# A helical minibinder against the ADP-ribose pyrophosphatase YjhB

The target was YjhB, a NUDIX-family ADP-ribose pyrophosphatase from Micromonosporaceae.

Target sequence: MVWHARAVAFYDVALVLLVDRAGAVLLQHRDGHAPVSPHQWSLPGGSIEPGETPEQAARRELLEETGLTAGELHLFWSGPRPHEEGFPHTVTVHVFRGDTDARQGDVVLGEGQAMVFVPRDEVLNRELAVSAAKVLPMHLAEVQPAANAPASSRTNRGSTSPSGR

Starting binder, 88 residues: SLLRAMNRDADALQRELMDKYRELRRELGGALTPDRLARELEEQFRRFMRRNADSLGPGATAAERREREEAVARRFRKLLRELGLPVP

Predicted structure:
Amino acid sequence: MVWHARAVAFYDVALVLLVDRAGAVLLQHRDGHAPVSPHQWSLPGGSIEPGETPEQAARRELLEETGLTAGELHLFWSGPRPHEEGFPHTVTVHVFRGDTDARQGDVVLGEGQAMVFVPRDEVLNRELAVSAAKVLPMHLAEVQPAANAPASSRTNRGSTSPSGR
Amino acid sequence: SLLRAMNRDADALQRELMDKYRELRRELGGALTPDRLARELEEQFRRFMRRNADSLGPGATAAERREREEAVARRFRKLLRELGLPVP
Repeated sequence: MVWHARAVAFYDVALVLLVDRAGAVLLQHRDGHAPVSPHQWSLPGGSIEPGETPEQAARRELLEETGLTAGELHLFWSGPRPHEEGFPHTVTVHVFRGDTDARQGDVVLGEGQAMVFVPRDEVLNRELAVSAAKVLPMHLAEVQPAANAPASSRTNRGSTSPSGR
Repeated sequence: SLLRAMNRDADALQRELMDKYRELRRELGGALTPDRLARELEEQFRRFMRRNADSLGPGATAAERREREEAVARRFRKLLRELGLPVP
């Protein structure tokens, strides 16, 4: 739906890029009743509500949509929502990344058709919503730690020195 | 569980509102305005809440009932924001 220059309330969006022990990424398969990106795969999340920080919104949406509580979250990407026909508004998207020990069986589906830890090598094979399509390639370009590595070795991947690239 | 019941109700609300939206688009086409859509969806949301007031059953605590109501209302507001509509 396209609305002409009428005043509407816009809220920034907070999303969670949650990675399990195997490097799988938690994605929502949106159902046919989703108002945006029906049938596409998206990161869990939603609008930041009045009085929330972006991280608080990300944690609230994750809990509501999946029943999961994240440990540490780090801002991975923030920027304008990629353009999509029928979405004439500019909002900022905040993507937080974190690791989880949760497994597929721990997920309580709170929204959409499914909520699935999608294997790292299958993520880009899904029909991705615009924000997921923007950020997931950037995540996947990072080197994945070994599956048996301690959790401490999986943190701060984006802080490596550029001199050795 | 309480979380599963809240999610089921929130999904049911979303399906009803999107069905109403598609009905209004079919009936009104380009005459459908954001203000009218927001009013119609809010009226449908209120009907849903009245119809489903006891969805958790008689064993639910007051806190559980409030939490469920807040979850469904949050889904309503989320839907309006996704549609680019004013949130009451």

The site on the target combined an acidic cluster (Glu61, Glu64, Glu65 and Glu111) with loops presenting the rings of Tyr11, His33 and Pro35. The binder met it mainly through helices 1 and 3. Every structure and binding verdict here came from prediction, not measurement. Each mutant was built on the best design so far and compared with it.

## Q14T + R75D

Binder Gln14 and Arg75 hydrogen-bonded to the target backbone at His33 and Gly110, respectively. The mutant was flagged for a large fall in predicted affinity and set aside. No reliable complex emerged; shorter side chains may have missed both bonds, and aspartate may have repelled target Glu111.

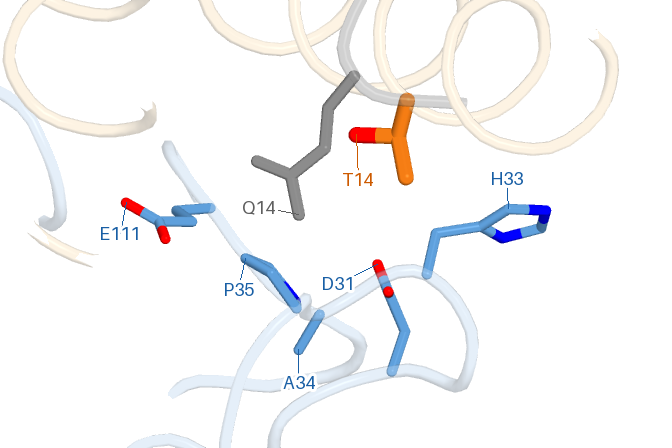
Q14T overlaid on the earlier pose near target His33, with the old side chain gray, the new one orange and target residues blue. Dashes in these pictures mark polar contacts in a single prediction; the text follows the consensus of the predictions, so the two can differ.

## T33M + R81Y

Binder Thr33, in a loop, grazed target Trp3, while Arg81 on helix 3 lay against target Tyr11 and Ser47. With these mutations, the predicted hold loosened. The binder shifted, its Tyr81 made only glancing contact, and its Glu82 lost a salt bridge to target Arg30. The rigid ring may have fitted poorly.

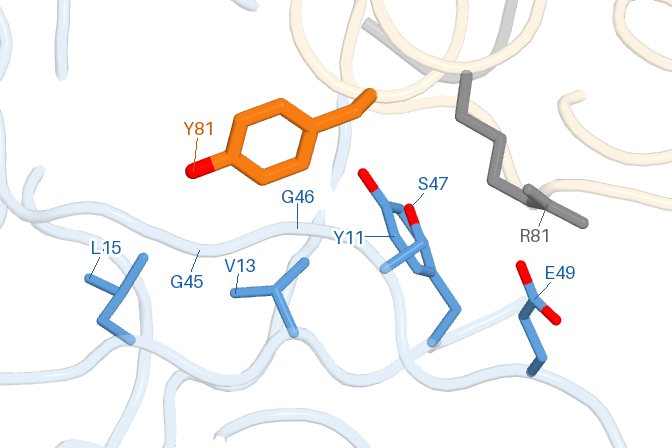
R81Y beside target Tyr11, Val13 and Ser47.

## K78H + E82Q

On binder helix 3, Lys78 formed salt bridges with target Glu61, Glu65 and Glu111, and Glu82 with target Arg30. Predicted affinity was greatly reduced. The binder could not be placed with confidence, plausibly because two largely neutral side chains had replaced complementary charges.

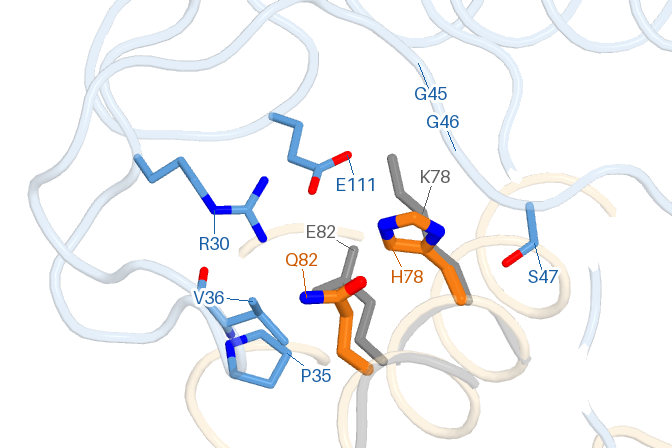
K78H and E82Q overlaid on the earlier pose near target Arg30, Gly45 and Glu111.

## R4D + R75W

Binder Arg4, on helix 1, rested on target Val108, and binder Arg75 contacted target Gly110 and Glu111. The mutations were estimated to diminish binding sharply. The pose became uncertain, perhaps because a more negative binder suited this acidic site poorly.

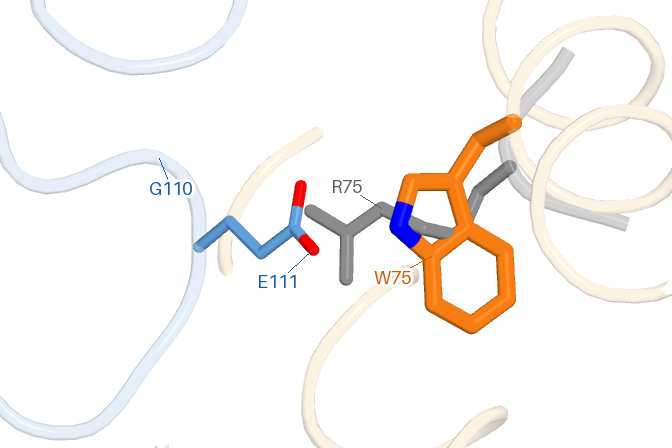
R75W overlaid on the earlier pose beside target Gly110 and Glu111.

## P58S + L79V

Binder Pro58 sat in a loop without lasting target contact, while Leu79 on helix 3 leaned on target Pro35. This mutant was predicted to bind more tightly and became the best design so far. Binder Val79 still met the proline, and Lys78 gained packing against target Glu111, although binder Arg74 lost its salt bridge to target Glu64. The smaller valine may have let the helix settle, but neither mutation was tested alone.

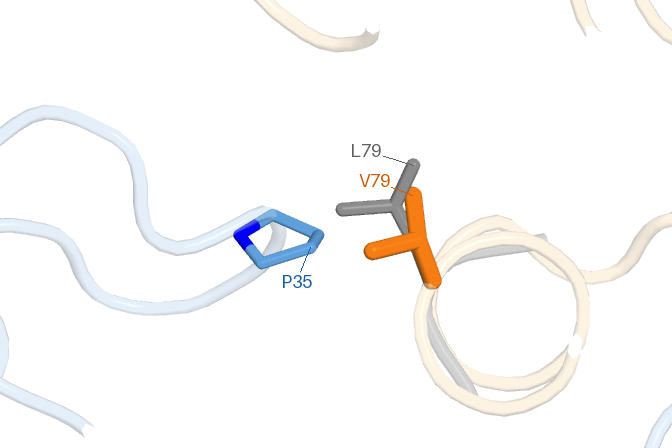
L79V beside target Pro35.

## Q14Y + K78H

Binder Gln14 bonded to the backbone of target His33, and binder Lys78 engaged the acidic cluster. The prediction registered a steep drop in affinity, with no dependable pose. Histidine, short and mostly uncharged, probably could not stand in for lysine, though the bulky tyrosine may also have contributed.

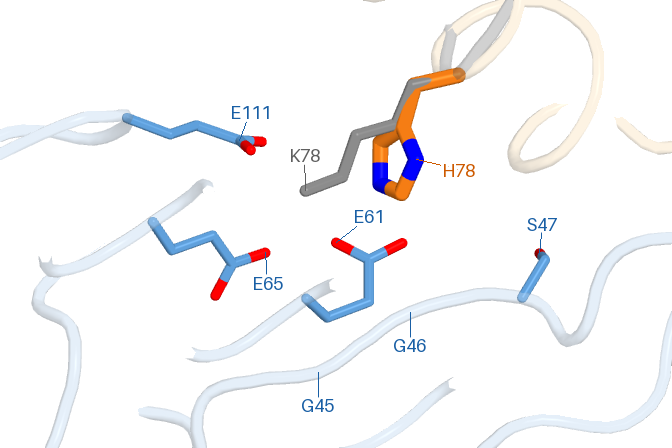
K78H overlaid on the earlier pose among target Glu61, Glu65 and Glu111.

## Q14A + R22M

Gln14 and Arg22, on binder helix 1, both hydrogen-bonded to target His33. With both replaced, the modelled grip weakened greatly, and no convincing arrangement remained. Neither new side chain could donate a hydrogen bond, which may have released this loop.

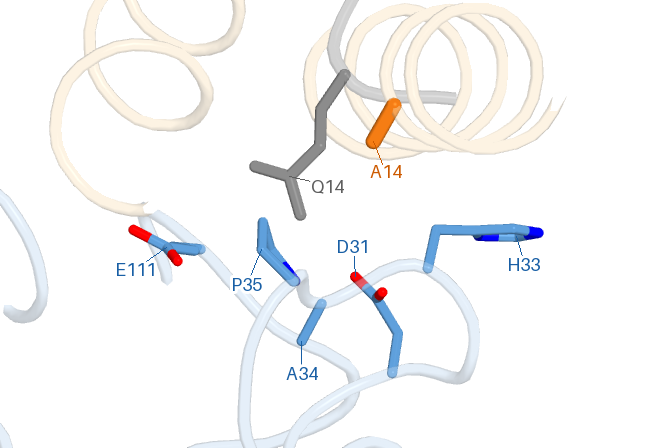
Q14A near target His33, Ala34 and Pro35.

## N7V + L83Y

Binder Asn7 bonded to the backbone of target Leu109; binder Leu83 touched target Pro35 and made a backbone hydrogen bond to target Trp3. Computed affinity was much reduced. The new valine met target Val108 and the tyrosine met Pro35, but both hydrogen bonds vanished, and packing apparently did not compensate.

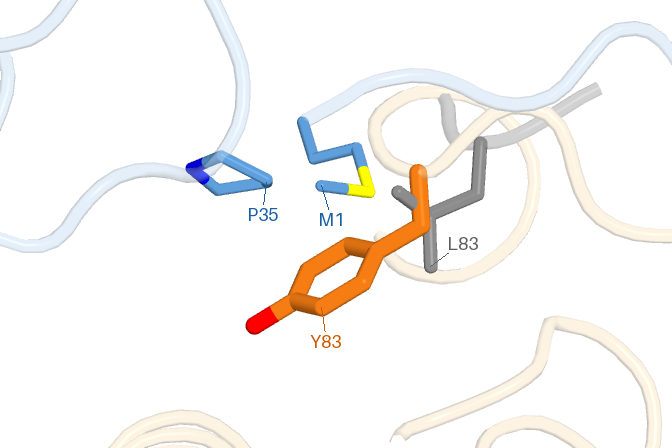
L83Y near target Met1 and Pro35.

## R75Y + P86L

Binder Arg75 contacted target Gly110 and Glu111, while Pro86 in the binder's tail brushed target Ala9 and Tyr11. Binding was estimated to diminish greatly, and the binder found no trustworthy placement. As with tryptophan, an aromatic ring may have been a poor substitute for arginine beside a glutamate.

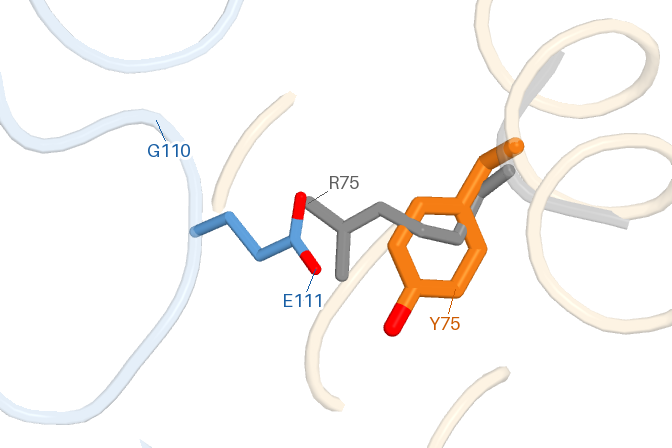
R75Y overlaid on the earlier pose beside target Gly110 and Glu111.

## R22W + R81N

Binder Arg22 bonded to target His33; binder Arg81 lay against target Tyr11 and Ser47 and paired with Glu49. Tighter binding was predicted, and both mutations were carried forward. Binder Trp22 had no persistent contact in this structure, but Asn81 hydrogen-bonded to target Ser47 and the Tyr11 backbone. The pose shifted, moving the bond from binder Asn7 to the backbone of target Glu64. The compact amide probably suited this polar niche, although its effect was not isolated.

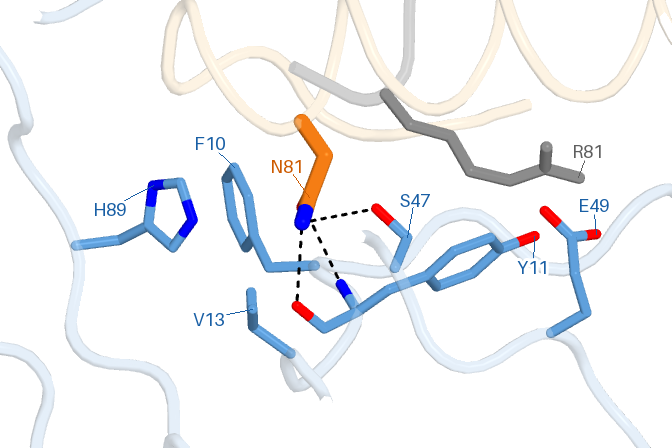
R81N beside target Tyr11, Ser47 and Glu49.

## D19H + V87M

Binder Asp19 bonded to target His33, while Val87 in the tail touched target Tyr11 and paired backbones with target Ala9. The predicted affinity stayed about level, and the mutant was not kept. Binder His19 preserved the bond and added packing, whereas Met87 lost the backbone pairing, so the effects may have cancelled.

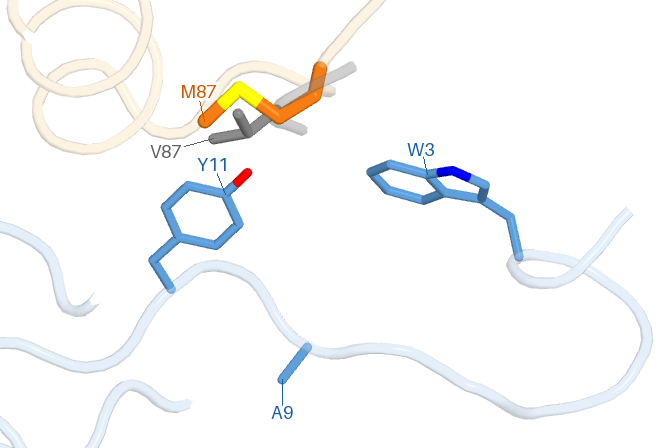
V87M near target Trp3, Ala9 and Tyr11.

## L3Y + R77K

Binder Leu3 rested on target Leu63; binder Arg77 lay against target Tyr11 and formed a salt bridge with Glu49. The computed hold slackened. Neither replacement kept a stable contact, and the tail lost its bond to target Ala9. Lysine preserved the charge, suggesting that those contacts needed arginine's reach or flat guanidinium group.

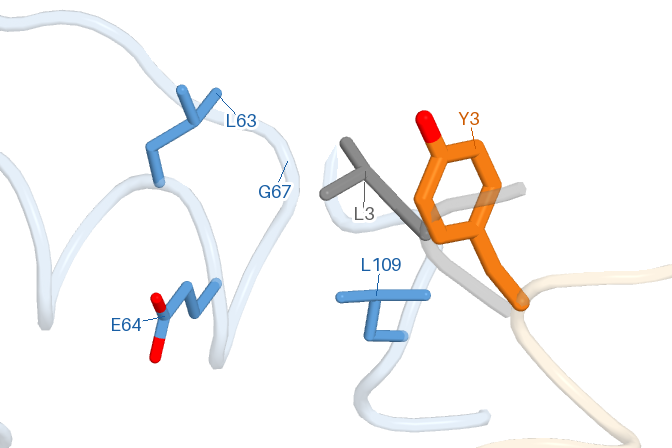
L3Y near target Leu63, Glu64 and Leu109.

## E42R + K78R

Glu42 on binder helix 2 had no regular target partner, while binder Lys78 bound target Glu61, Glu65 and the Gly45 backbone. Expected affinity fell steeply, leaving the pose unresolved. The pocket may have required lysine's compact ammonium group, though the charge reversal at binder position 42 could also have been responsible.

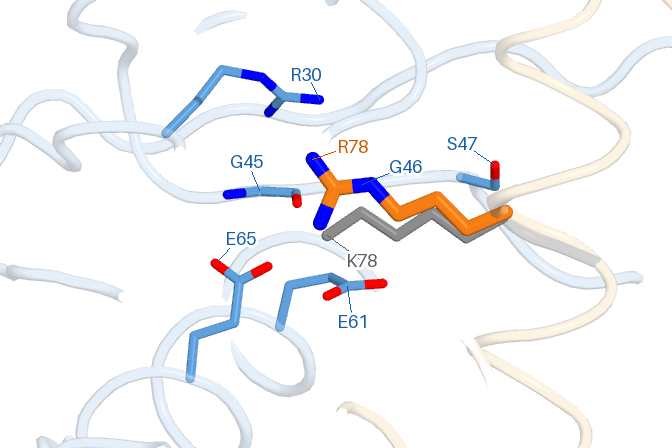
K78R overlaid on the earlier pose among target Gly45, Glu61 and Glu65.

## N81R + L83M

Binder Asn81 bonded to target Tyr11 and Ser47, and binder Leu83 covered target Pro35. The mutations were estimated to weaken binding. In a shifted pose, the arginine regained its salt bridge to target Glu49 but lacked asparagine's hydrogen bonds, and methionine only skimmed the proline. The restored ion pair apparently did not offset these losses.

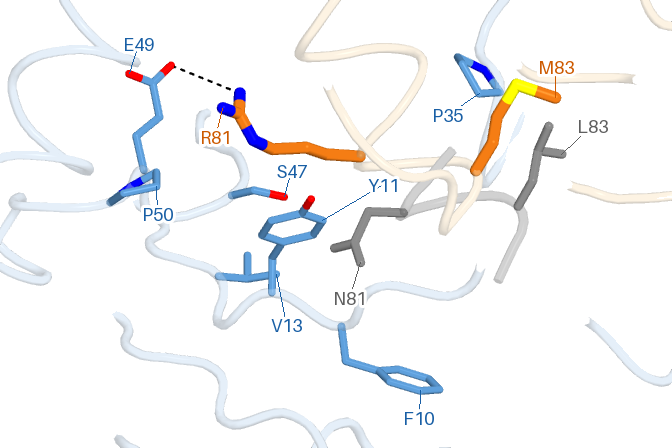
N81R and L83M near target Tyr11, Pro35, Ser47 and Glu49.

## D11N + Y21K

On binder helix 1, Asp11 bonded to the backbone of target Glu111, while Tyr21 by then had no consistent contact. This mutant was predicted to bind more tightly and became the best design so far. Binder Asn11 merely grazed that glutamate, and Lys21 found no partner. The contacts did not explain the gain, though removing negative charge near the acidic cluster may have helped.

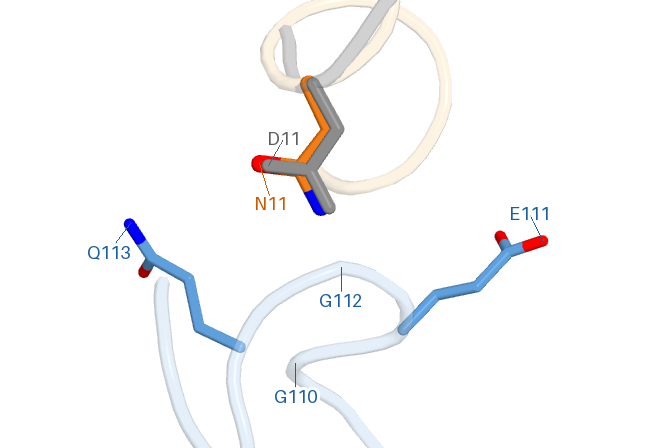
D11N near target Gly110, Glu111 and Gln113.

## R15F + D35Q

Binder Arg15 lay against target His33, and Asp35 on binder helix 2 formed a salt bridge with target Arg6. The prediction signalled a large loss of affinity and gave no credible complex. Losing the ion pair, or placing a rigid ring against the histidine, could have accounted for it.

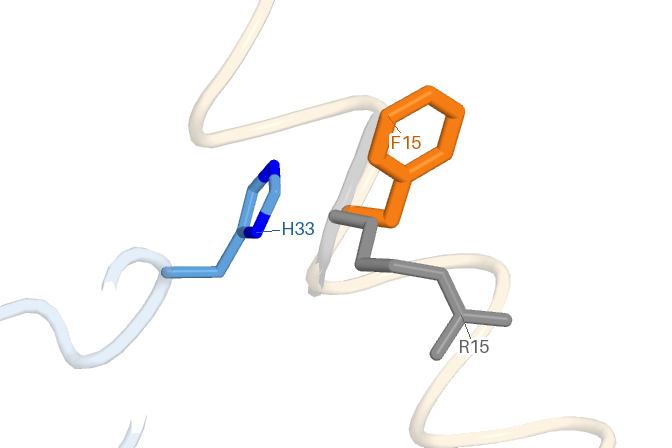
R15F overlaid on the earlier pose beside target His33.

## The resulting design

The best design overall carried D11N + Y21K + R22W + P58S + L79V + R81N. It was predicted to bind far better than the start, with a confidently modelled interface in which binder Trp22 rested against target His33.

Final sequence: SLLRAMNRDANALQRELMDKKWELRRELGGALTPDRLARELEEQFRRFMRRNADSLGSGATAAERREREEAVARRFRKVLNELGLPVP

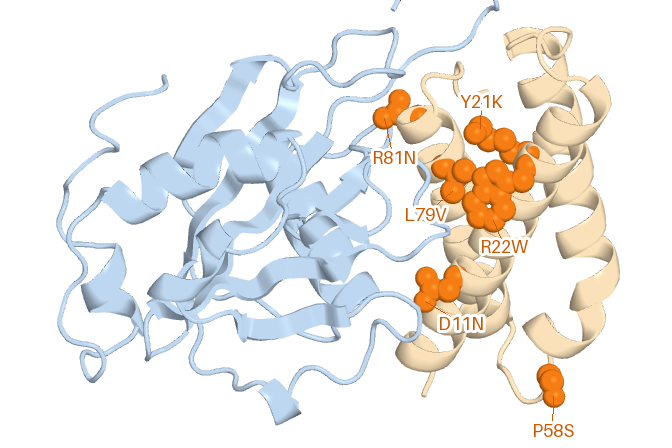
The final complex, with the target pale blue, the binder pale orange and side chains that differ from the start as orange spheres.

## What the target wants from a binder

Because mutations came in pairs, preferences at single positions remained inferences. On binder helix 3, the predictions favored matched charges: Lys78 between target Glu61 and Glu65, Arg77 beside target Glu49, and Glu82 against target Arg30. They also favored aliphatic Val79 and Leu83 on target Pro35, and a small amide, Asn81, beside target Tyr11 and Ser47.

Elsewhere on the binder, they favored amides at Asn7 and Gln14 for bonding to the target backbone, neutral Asn11, Leu3 on target Leu63, Arg15 on target His33, and Asp35 opposite target Arg6.

The predictions argued against aromatic rings at binder positions 3, 81 and 83, and against treating lysine and arginine as interchangeable. Above all, they favored keeping binder Gln14, Arg75 and Lys78. Although Arg75 was not among the final contacts, every mutant that replaced one of these three was predicted to bind far more weakly.